The target is N-alpha-acetyltransferase 60 from Alphaproteobacteria, possibly a single domain of it.

Target sequence: MINIKKLTKINLKSCLDLIDIERDNFCHLMRIGWSEKQIKLQLNKVINYSLGIFDNKCLVAFILGDLITIEKVSEYEILIIYVKKSNRNKGLATKLLNHIEKEKQHLNLKKIYLEVSADNNKAINFYKRNDFKLINIRPCYYSIDNQKFDALCYTKFYDK

Starting minibinder sequence: DSLEFVIINRYRRHRLFELADGHLATLYSLHFRVRSRDNPDRDDYLFLNIIYDRRKGTLKVLLTYYDDDDDDFKNFTFEIRVR

Backbone model:
């Protein structure tokens, strides 16, 4: 049974177990800066607002992000969405996003934003399908394997 | 001992934040690795988010410090009036 939960420091082992099982994807995450240490740091930040999808107590997808609230309005930054390879194409990334959007009135959420490397077409298509708009480009901001890529800044605005 | 604060977030160091009344503040997001020349095993981290409201002359600070030796996180939220 699928269960969506907030991820905090007590969920570190579940996150590490997931990325350890998927060795090839783990190498990619490491290259873009998501080590075991960085996940631990994220889950312990004062602004951490992260969610995981559990299937029979096994974490199969997560979203790591930052929630900043000032004067009772908030903004959310998506840092990474990860879905276990065998669980892909089942709408799990959309379910994570929808769960945050269900909280928009409670959080007084004004926008969600992210930055993604221009070579990450799968993520770009996901955000476009979910009505995110490209609002800025940072030229040659990423350097991966001696290749430079733009950072694409996507935002989704909420009126209420 | 001499501490070195090495910035590790190259991207999204600052952006505009729209306040409840529609005025714009600046959000600075700065992430540091904290190193020590006398203790190279030190691997502390500082996460700093500062909201500058130019109209009010205030900084709201959201801070997380990770002490690797103690495996301990300290979180602070406070406001400073700047001149």
């Amino acid at each position: 049974m699928i269960n969506i939960k907030k991820l905090t420091k007590i969920n570190l082992k579940s996150c590490l177990d997931l990325i350890d099982i998927e060795r090839d994807n783990f190498c990619h995450l490491m290259r873009i800066g998501w080590s075991e240490k960085q996940i631990k740091l994220q889950l312990n930040k004062v602004i951490n607002y992260s969610l995981g999808i559990f299937d029979n107590k096994c974490l199969v997808a997560f979203i790591l992000g930052d929630l900043i609230t000032i004067e009772k309005v908030s903004e959310y930054e998506i840092l990474i969405i990860y879905v276990k390879k065998s669980n892909r194409n089942k709408g799990l990334a959309t379910k994570l996003l929808n769960h945050i959007e269900k909280e928009k009135q409670h959080l007084n959420l004004k926008k969600i934003y992210l930055e993604v490397s221009a070579d990450n077409n799968k993520a770009i298509n996901f955000y476009k399908r979910n009505d995110f708009k490209l609002i800025n480009i940072r030229p040659c901001y990423y350097s991966i394997d001696n290749q430079k890529f733009d950072a694409l800044c996507y935002t989704k605005f909420y009126d209420k | 001992d001499s501490l070195e604060f090495v910035i590790i977030n190259r991207y999204r160091r600052h952006r505009l934040f729209e306040l409840a009344d529609g005025h714009l503040a600046t959000l600075y997001s700065l992430h540091f690795r904290v190193r020590s020349r006398d203790n190279p095993d030190r691997d502390d981290y500082l996460f700093l988010n500062i909201i500058y409201d130019r109209r009010k002359g205030t900084l709201k600070v959201l801070l997380t410090y990770y002490d690797d030796d103690d495996d301990d996180f300290k979180n602070f939220t406070f406001e400073i009036r700047v001149r």

All structures and binding effects described here are computed, and none has been measured.

## Candidate 1: positions 20 and 45

Mutating the binder's alanine 20 to glutamate and tyrosine 45 to leucine makes the modelled interaction much weaker. In the parent sequence, Ala20 grazes target Glu71 and Val73, while Tyr45 rests against helical Lys37 and Leu41. The candidate has no reliable pose, so neither mutation can be singled out.

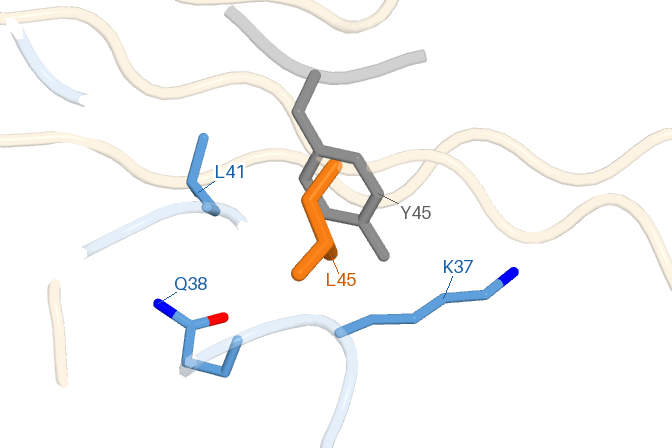
Tyrosine 45 to leucine near target Lys37, Gln38 and Leu41, with the old side chain gray, the new one orange and the target blue. Dashes in these pictures mark polar contacts in a single prediction; the description keeps to bonds found in a majority of the models.

## Candidate 2: positions 51 and 62

With isoleucine 51 to phenylalanine and leucine 62 to lysine, the binder is predicted to bind far more weakly. Both strand positions originally face target isoleucines: Ile51 meets Ile70, and Leu62 lies just within reach of Ile47 and Ile68. Extra bulk or charge may suit this nonpolar surface poorly, but no dependable pose confirms it.

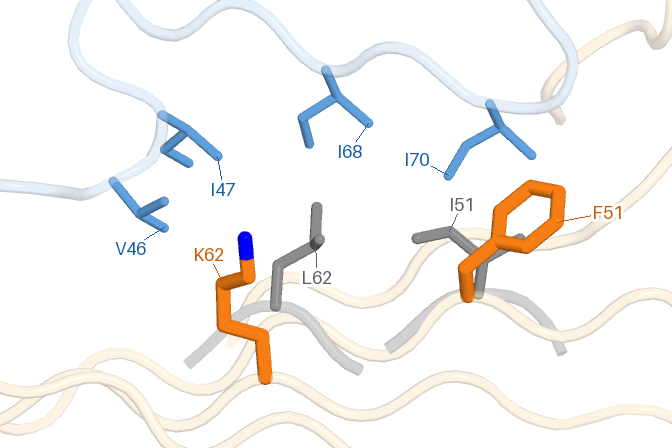
Isoleucine 51 to phenylalanine and leucine 62 to lysine, overlaid on the parent pose near target Ile47, Ile68 and Ile70.

## Candidate 3: positions 14, 16 and 20

Histidine 14 to glutamine, leucine 16 to proline and alanine 20 to glutamate together weaken the modelled interaction. Gln14 gains a backbone hydrogen bond to target Arg138, Glu20 settles against target Val73, and Pro16 stays peripheral. Losses elsewhere, including the salt bridge from binder Asp68 to target Lys37, may outweigh these gains.

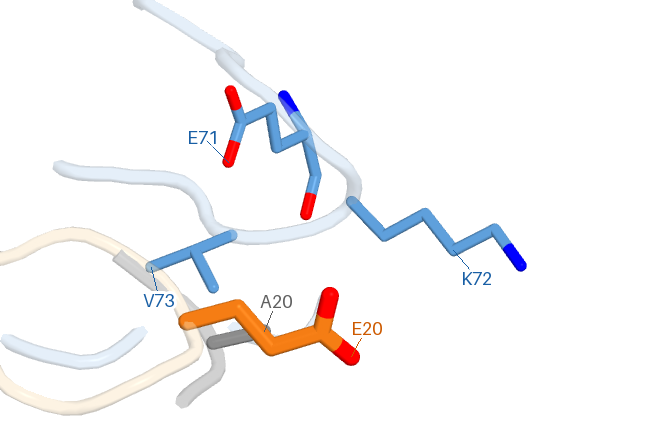
Alanine 20 to glutamate beside target Glu71, Lys72 and Val73.

## Candidate 4: positions 18 and 73

The modelled interaction gets much weaker with glutamate 18 to tryptophan and phenylalanine 73 to methionine. Glu18 only skims target Val73 and Glu75, whereas Phe73 lies against target Leu41 and Asn44. Losing that ring could matter, as could the bulky tryptophan, but the pose is too uncertain to tell.

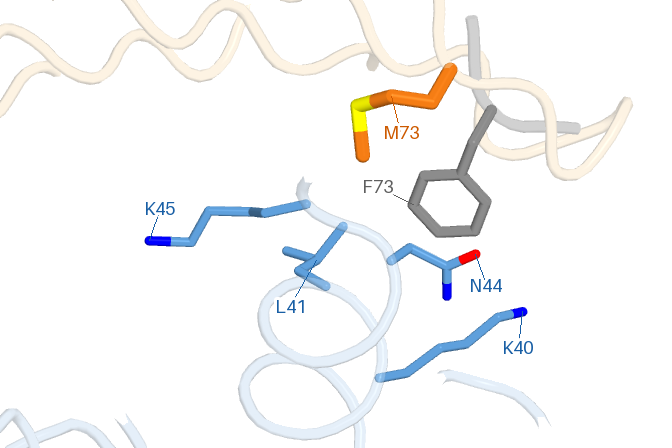
Phenylalanine 73 to methionine near target Lys40, Leu41 and Asn44.

## Candidate 5: positions 11, 15 and 73

This candidate combines tyrosine 11 to methionine, arginine 15 to methionine and phenylalanine 73 to tryptophan, and is predicted to bind far more weakly. It removes the ring contacting target Tyr141 and the charge pairing with target Glu75, while enlarging the side chain beside target Leu41. No trustworthy pose separates these effects.

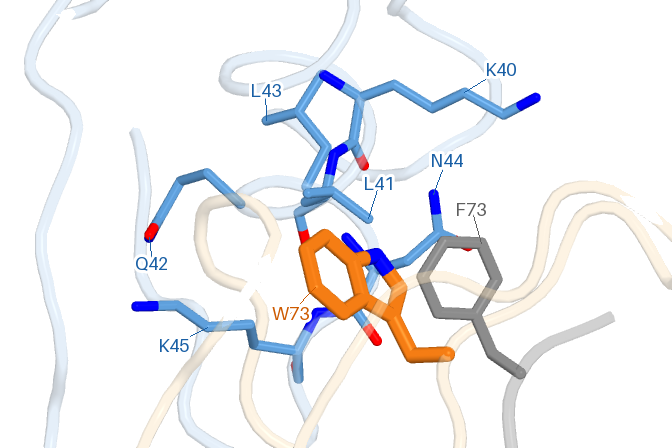
Phenylalanine 73 to tryptophan, overlaid on the parent pose near target Lys40, Leu41 and Asn44.

## Candidate 6: positions 11 and 66

Changing tyrosine 11 to valine and tyrosine 66 to glutamine gives a weaker modelled interaction. Val11 hardly reaches target Tyr141. Gln66 gives up the tyrosine's packing against target Lys37 and Leu41 and its hydrogen bond to Lys40. The smaller side chains probably cover these surfaces less well.

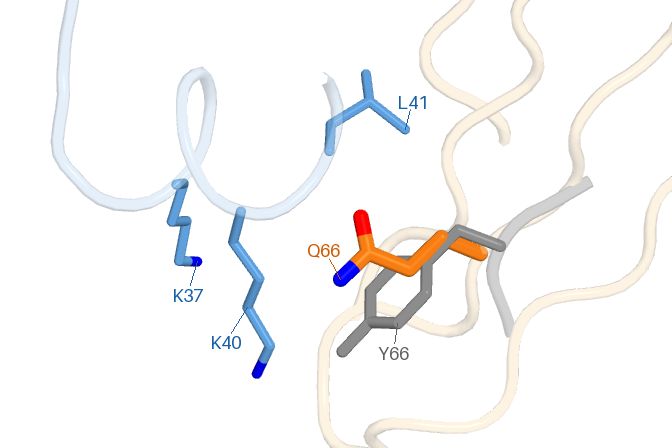
Tyrosine 66 to glutamine beside target Lys37, Lys40 and Leu41.

## Candidate 7: positions 20 and 60

Alanine 20 to methionine, paired with lysine 60 to arginine, is predicted to weaken binding. Met20 reaches target Val73, but Arg60 loosens the lysine's contact with target Ile70. Binder Asp43 and Asp68 also lose their salt bridges to target Lys37, a plausible cost.

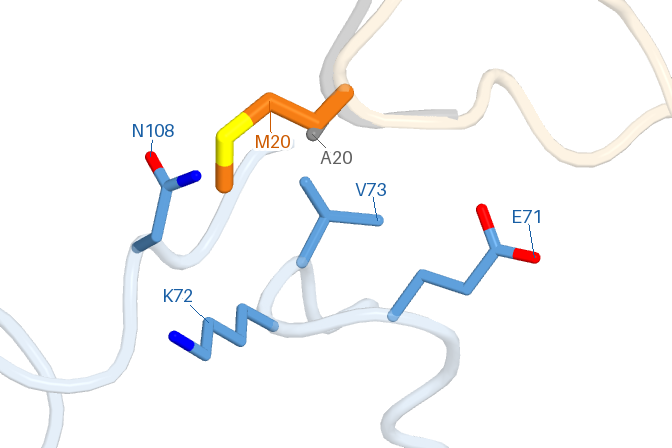
Alanine 20 to methionine near target Glu71, Lys72 and Val73.

## Candidate 8: positions 12 and 45

The binder is predicted to bind more weakly after mutation of arginine 12 to phenylalanine and tyrosine 45 to lysine. Phe12 forfeits a salt bridge to target Glu77, although binder Arg13 picks up one to target Glu115. Lys45 abandons target Leu41 and brings a positive charge toward target Lys37, probably a poor exchange for nonpolar packing.

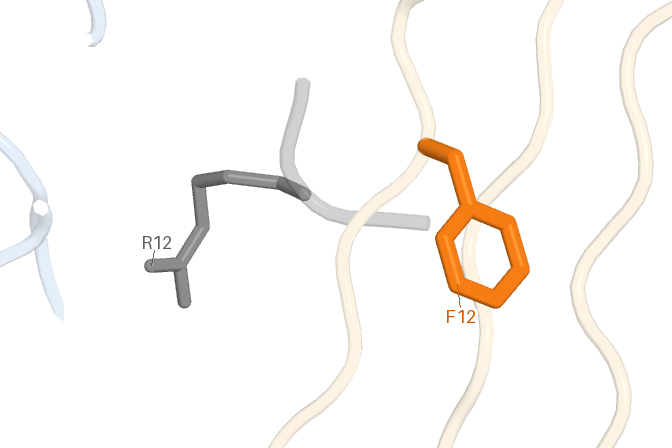
Arginine 12 to phenylalanine, with the parent overlaid on the new pose and no target residue close enough to draw.

## Candidate 9: positions 12, 15 and 16

Arginine 12 to phenylalanine, arginine 15 to glutamate and leucine 16 to isoleucine make the modelled interaction far weaker. Leu16 contributes little contact, but the arginines pair with target Glu77 and Glu75, respectively. Removing both and adding an acid plausibly causes repulsion, though no reliable pose emerges.

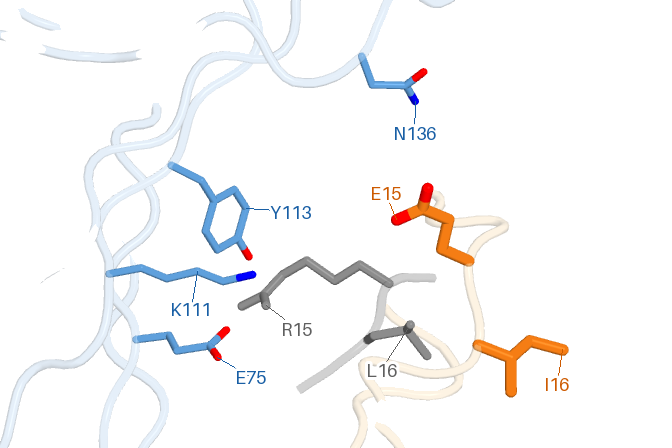
Arginine 15 to glutamate and leucine 16 to isoleucine, overlaid on the parent pose near target Glu75, Lys111 and Tyr113.

## Candidate 10: positions 16, 45 and 49

With leucine 16 to proline, tyrosine 45 to leucine and asparagine 49 to leucine, the modelled interaction gets stronger, and this becomes the parent sequence. Leu45 keeps target Lys37 and Leu41 and adds Gln38. Leu49 replaces a polar amide against target Ile68, a better chemical match, while Pro16 remains marginal. Binder Arg10 and Tyr11 also gain hydrogen bonds to the target backbone. Leu45 and Pro16 each appeared in a weaker candidate, so their context evidently matters.

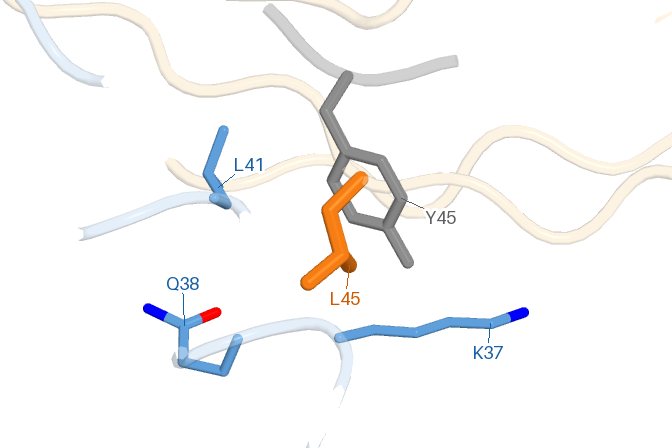
Tyrosine 45 to leucine against target Lys37, Gln38 and Leu41.

## Candidate 11: positions 49 and 64

Mutating leucine 49 to phenylalanine and threonine 64 to valine yields a binder predicted to bind more weakly. Phe49 extends from target Ile68 to Ile47, but binder Phe47 loses that same isoleucine, suggesting competition for space. Val64 retains target Lys45 and lets go of Leu41.

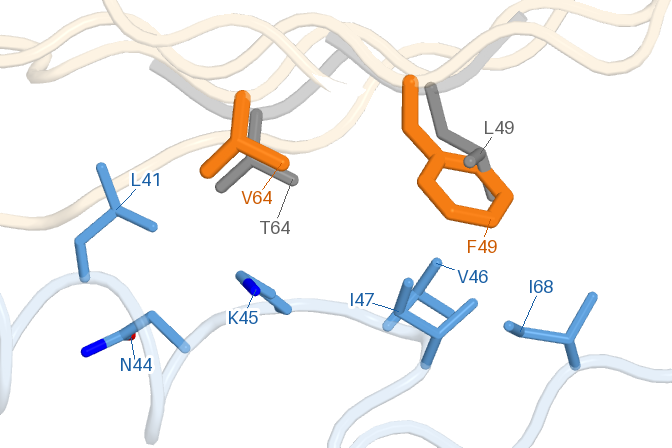
Leucine 49 to phenylalanine and threonine 64 to valine near target Leu41, Lys45, Ile47 and Ile68.

## Candidate 12: positions 9 and 49

Asparagine 9 to aspartate and leucine 49 to glutamate weaken the modelled interaction. Asp9 gains a backbone hydrogen bond to target Tyr141. Glu49, however, no longer covers target Ile68 and sits near the like charge of target Asp66, making it the likelier liability.

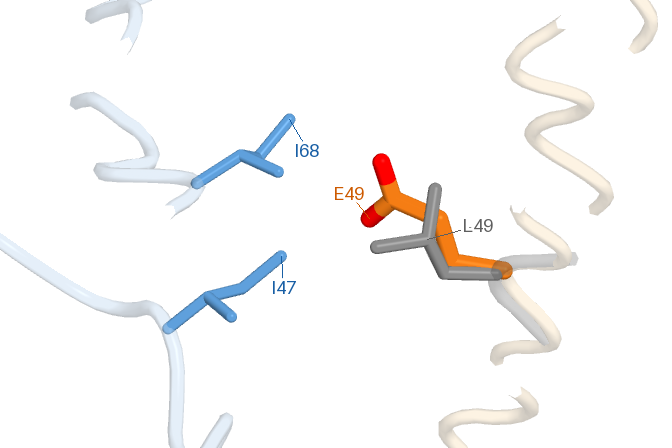
Leucine 49 to glutamate near target Ile47 and Ile68.

## Candidate 13: positions 11 and 73

Predicted binding is about unchanged by tyrosine 11 to threonine and phenylalanine 73 to valine, and the parent sequence stays. Thr11 loses the hydrogen bonds to the backbone of target Gly33 and Trp34, and Val73 retains only target Asn44. New packing by binder Leu27 and Tyr66 may compensate.

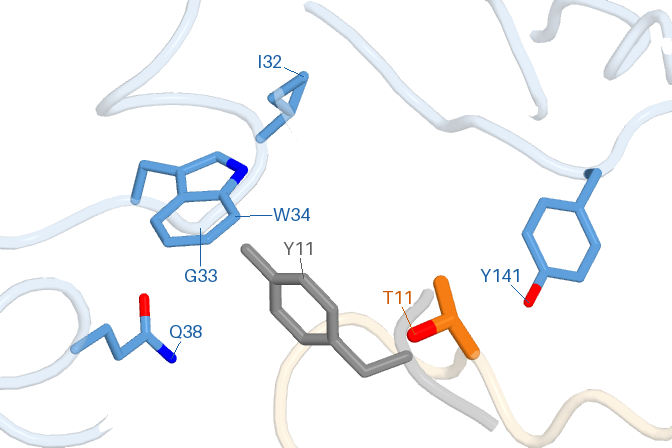
Tyrosine 11 to threonine near target Gly33, Trp34, Gln38 and Tyr141.

## Candidate 14: positions 9, 15 and 19

The modelled interaction becomes much weaker with asparagine 9 to phenylalanine, arginine 15 to leucine and leucine 19 to phenylalanine. Phe9 finds no stable partner, and Phe19 keeps target Ile70 while adding Glu71. Leu15 contacts target Tyr113 and Ile135 but cannot reproduce the arginine's salt bridges to Glu75 and Glu77, probably the main loss.

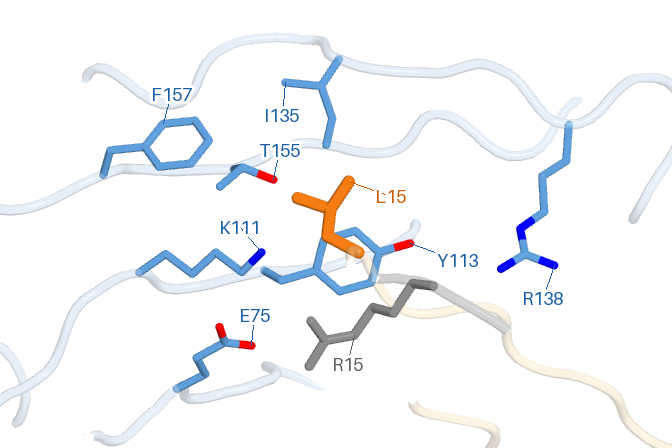
Arginine 15 to leucine among target Glu75, Lys111, Tyr113 and Ile135.

## Candidate 15: positions 15 and 47

A binder carrying arginine 15 to methionine and phenylalanine 47 to glutamate is predicted to bind far more weakly. Met15 preserves packing on target Tyr113 without the salt bridges. Glu47 pairs with target Lys45, but loses Ile47 and approaches the negative Asp66. Both changes plausibly contribute.

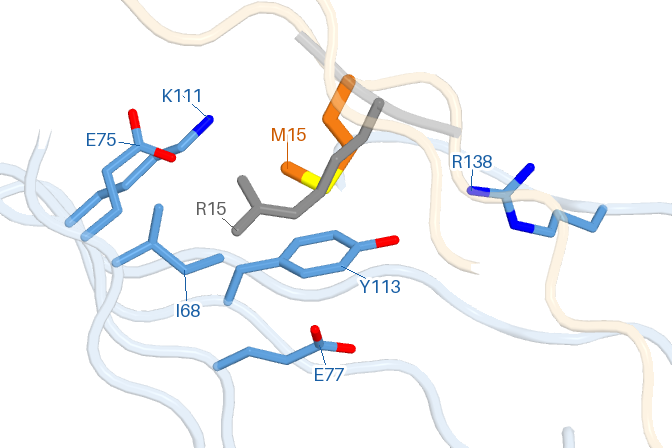
Arginine 15 to methionine near target Glu75, Glu77 and Tyr113.

## Candidate 16: positions 12 and 25

Arginine 12 to proline and alanine 25 to valine strengthen the modelled interaction, and both are carried forward. By now Arg12 holds target Tyr141 through a backbone hydrogen bond and no longer forms its salt bridge. Pro12 only brushes that tyrosine, but binder Tyr11 now packs against it and hydrogen-bonds to it. Val25 edges toward target Ile70, and binder Leu27 regains target Ile68. Proline may stiffen the loop usefully, although its effect is not isolated.

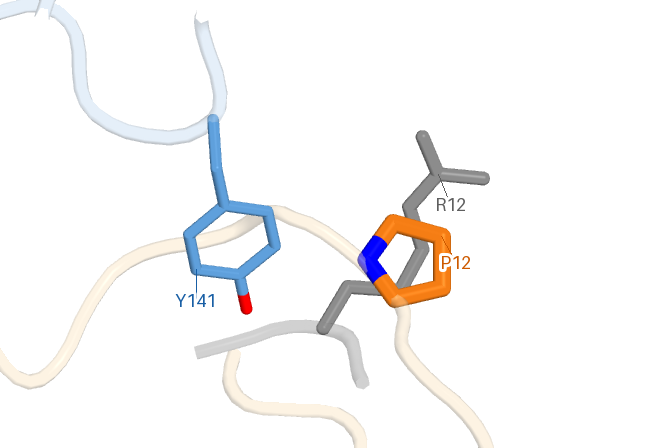
Arginine 12 to proline beside target Tyr141.

## Candidate 17: positions 14 and 31

With histidine 14 to glutamine and histidine 31 to phenylalanine, the binder is predicted to bind more tightly and becomes the parent sequence. Gln14 keeps the existing backbone hydrogen bond to target Arg138. Whereas His31 merely grazes target Lys45, Phe31 rests on Gln38 and Leu41. This added nonpolar cover on the helix is the likelier source of the gain.

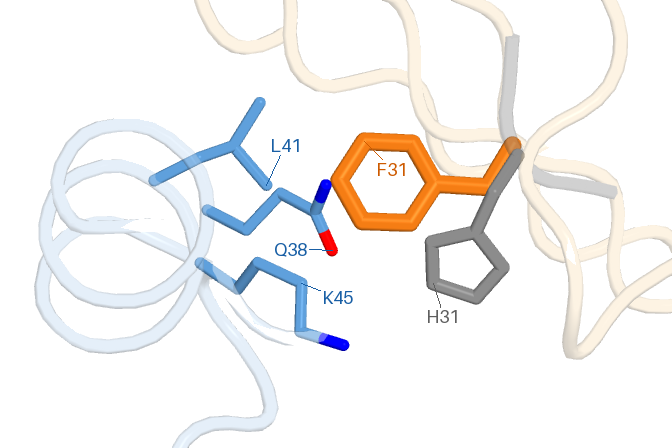
Histidine 31 to phenylalanine near target Gln38, Leu41 and Lys45.

## Candidate 18: positions 43, 63 and 64

Aspartate 43 to isoleucine, leucine 63 to isoleucine and threonine 64 to serine leave the modelled interaction weaker. Ile43 loses both the salt bridge and the backbone hydrogen bond to target Lys37, and the smaller Ser64 no longer reaches target Leu41. Position 63 has no steady target contact either way, so the other mutations are the likelier causes.

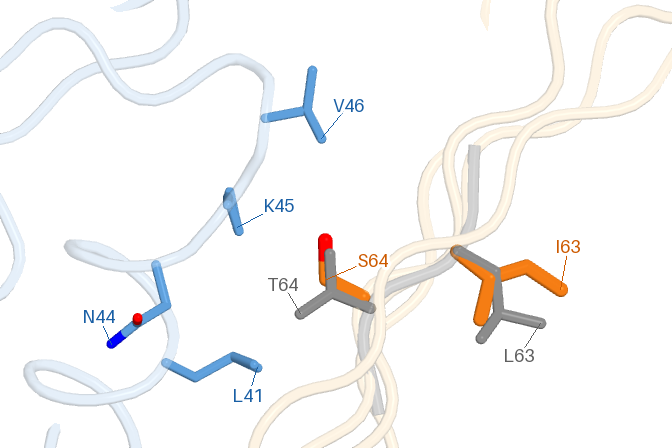
Threonine 64 to serine and leucine 63 to isoleucine near target Leu41, Asn44 and Lys45.

## The resulting design

Candidate 17 is the best overall, and is predicted to bind far more tightly than the starting binder, with a confidently modelled interface. It carries Pro12, Gln14, Pro16, Val25, Phe31, Leu45 and Leu49.

Final sequence: DSLEFVIINRYPRQRPFELADGHLVTLYSLFFRVRSRDNPDRDDLLFLLIIYDRRKGTLKVLLTYYDDDDDDFKNFTFEIRVR

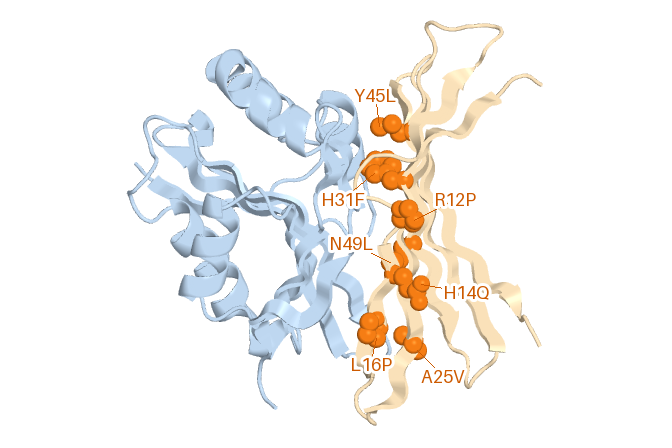
The final complex, with the target pale blue, the binder pale orange and side chains that differ from the start as orange spheres.

The predictions favor nonpolar cover on two target surfaces. Binder Phe31, Leu45, Phe47, Thr64 and Phe73 surround helical Leu41, while binder Phe17, Leu19, Leu49 and Ile51 cover Ile68 and Ile70. Leucine appears to suit position 49 better than a larger ring or an acid, and threonine appears preferable to valine or serine at 64.

Around this core, the models favor complementary charges. Binder Arg13 and Arg15 engage the target's acidic patch of Glu75, Glu77 and Glu115, while binder Asp43, Asp68 and Asp71 meet target Lys37 and Lys40. The loop at binder positions 10 to 12 holds target Tyr141 through backbone hydrogen bonds and accommodates proline at 12.

Because mutations always come in groups, these preferences remain inferences. The predictions argue against acids near target Asp66, new charges on the nonpolar surfaces, and the loss of salt bridges to target Lys37. Most consistently, they favor keeping binder Arg15, since every candidate that replaces it is predicted to bind far more weakly.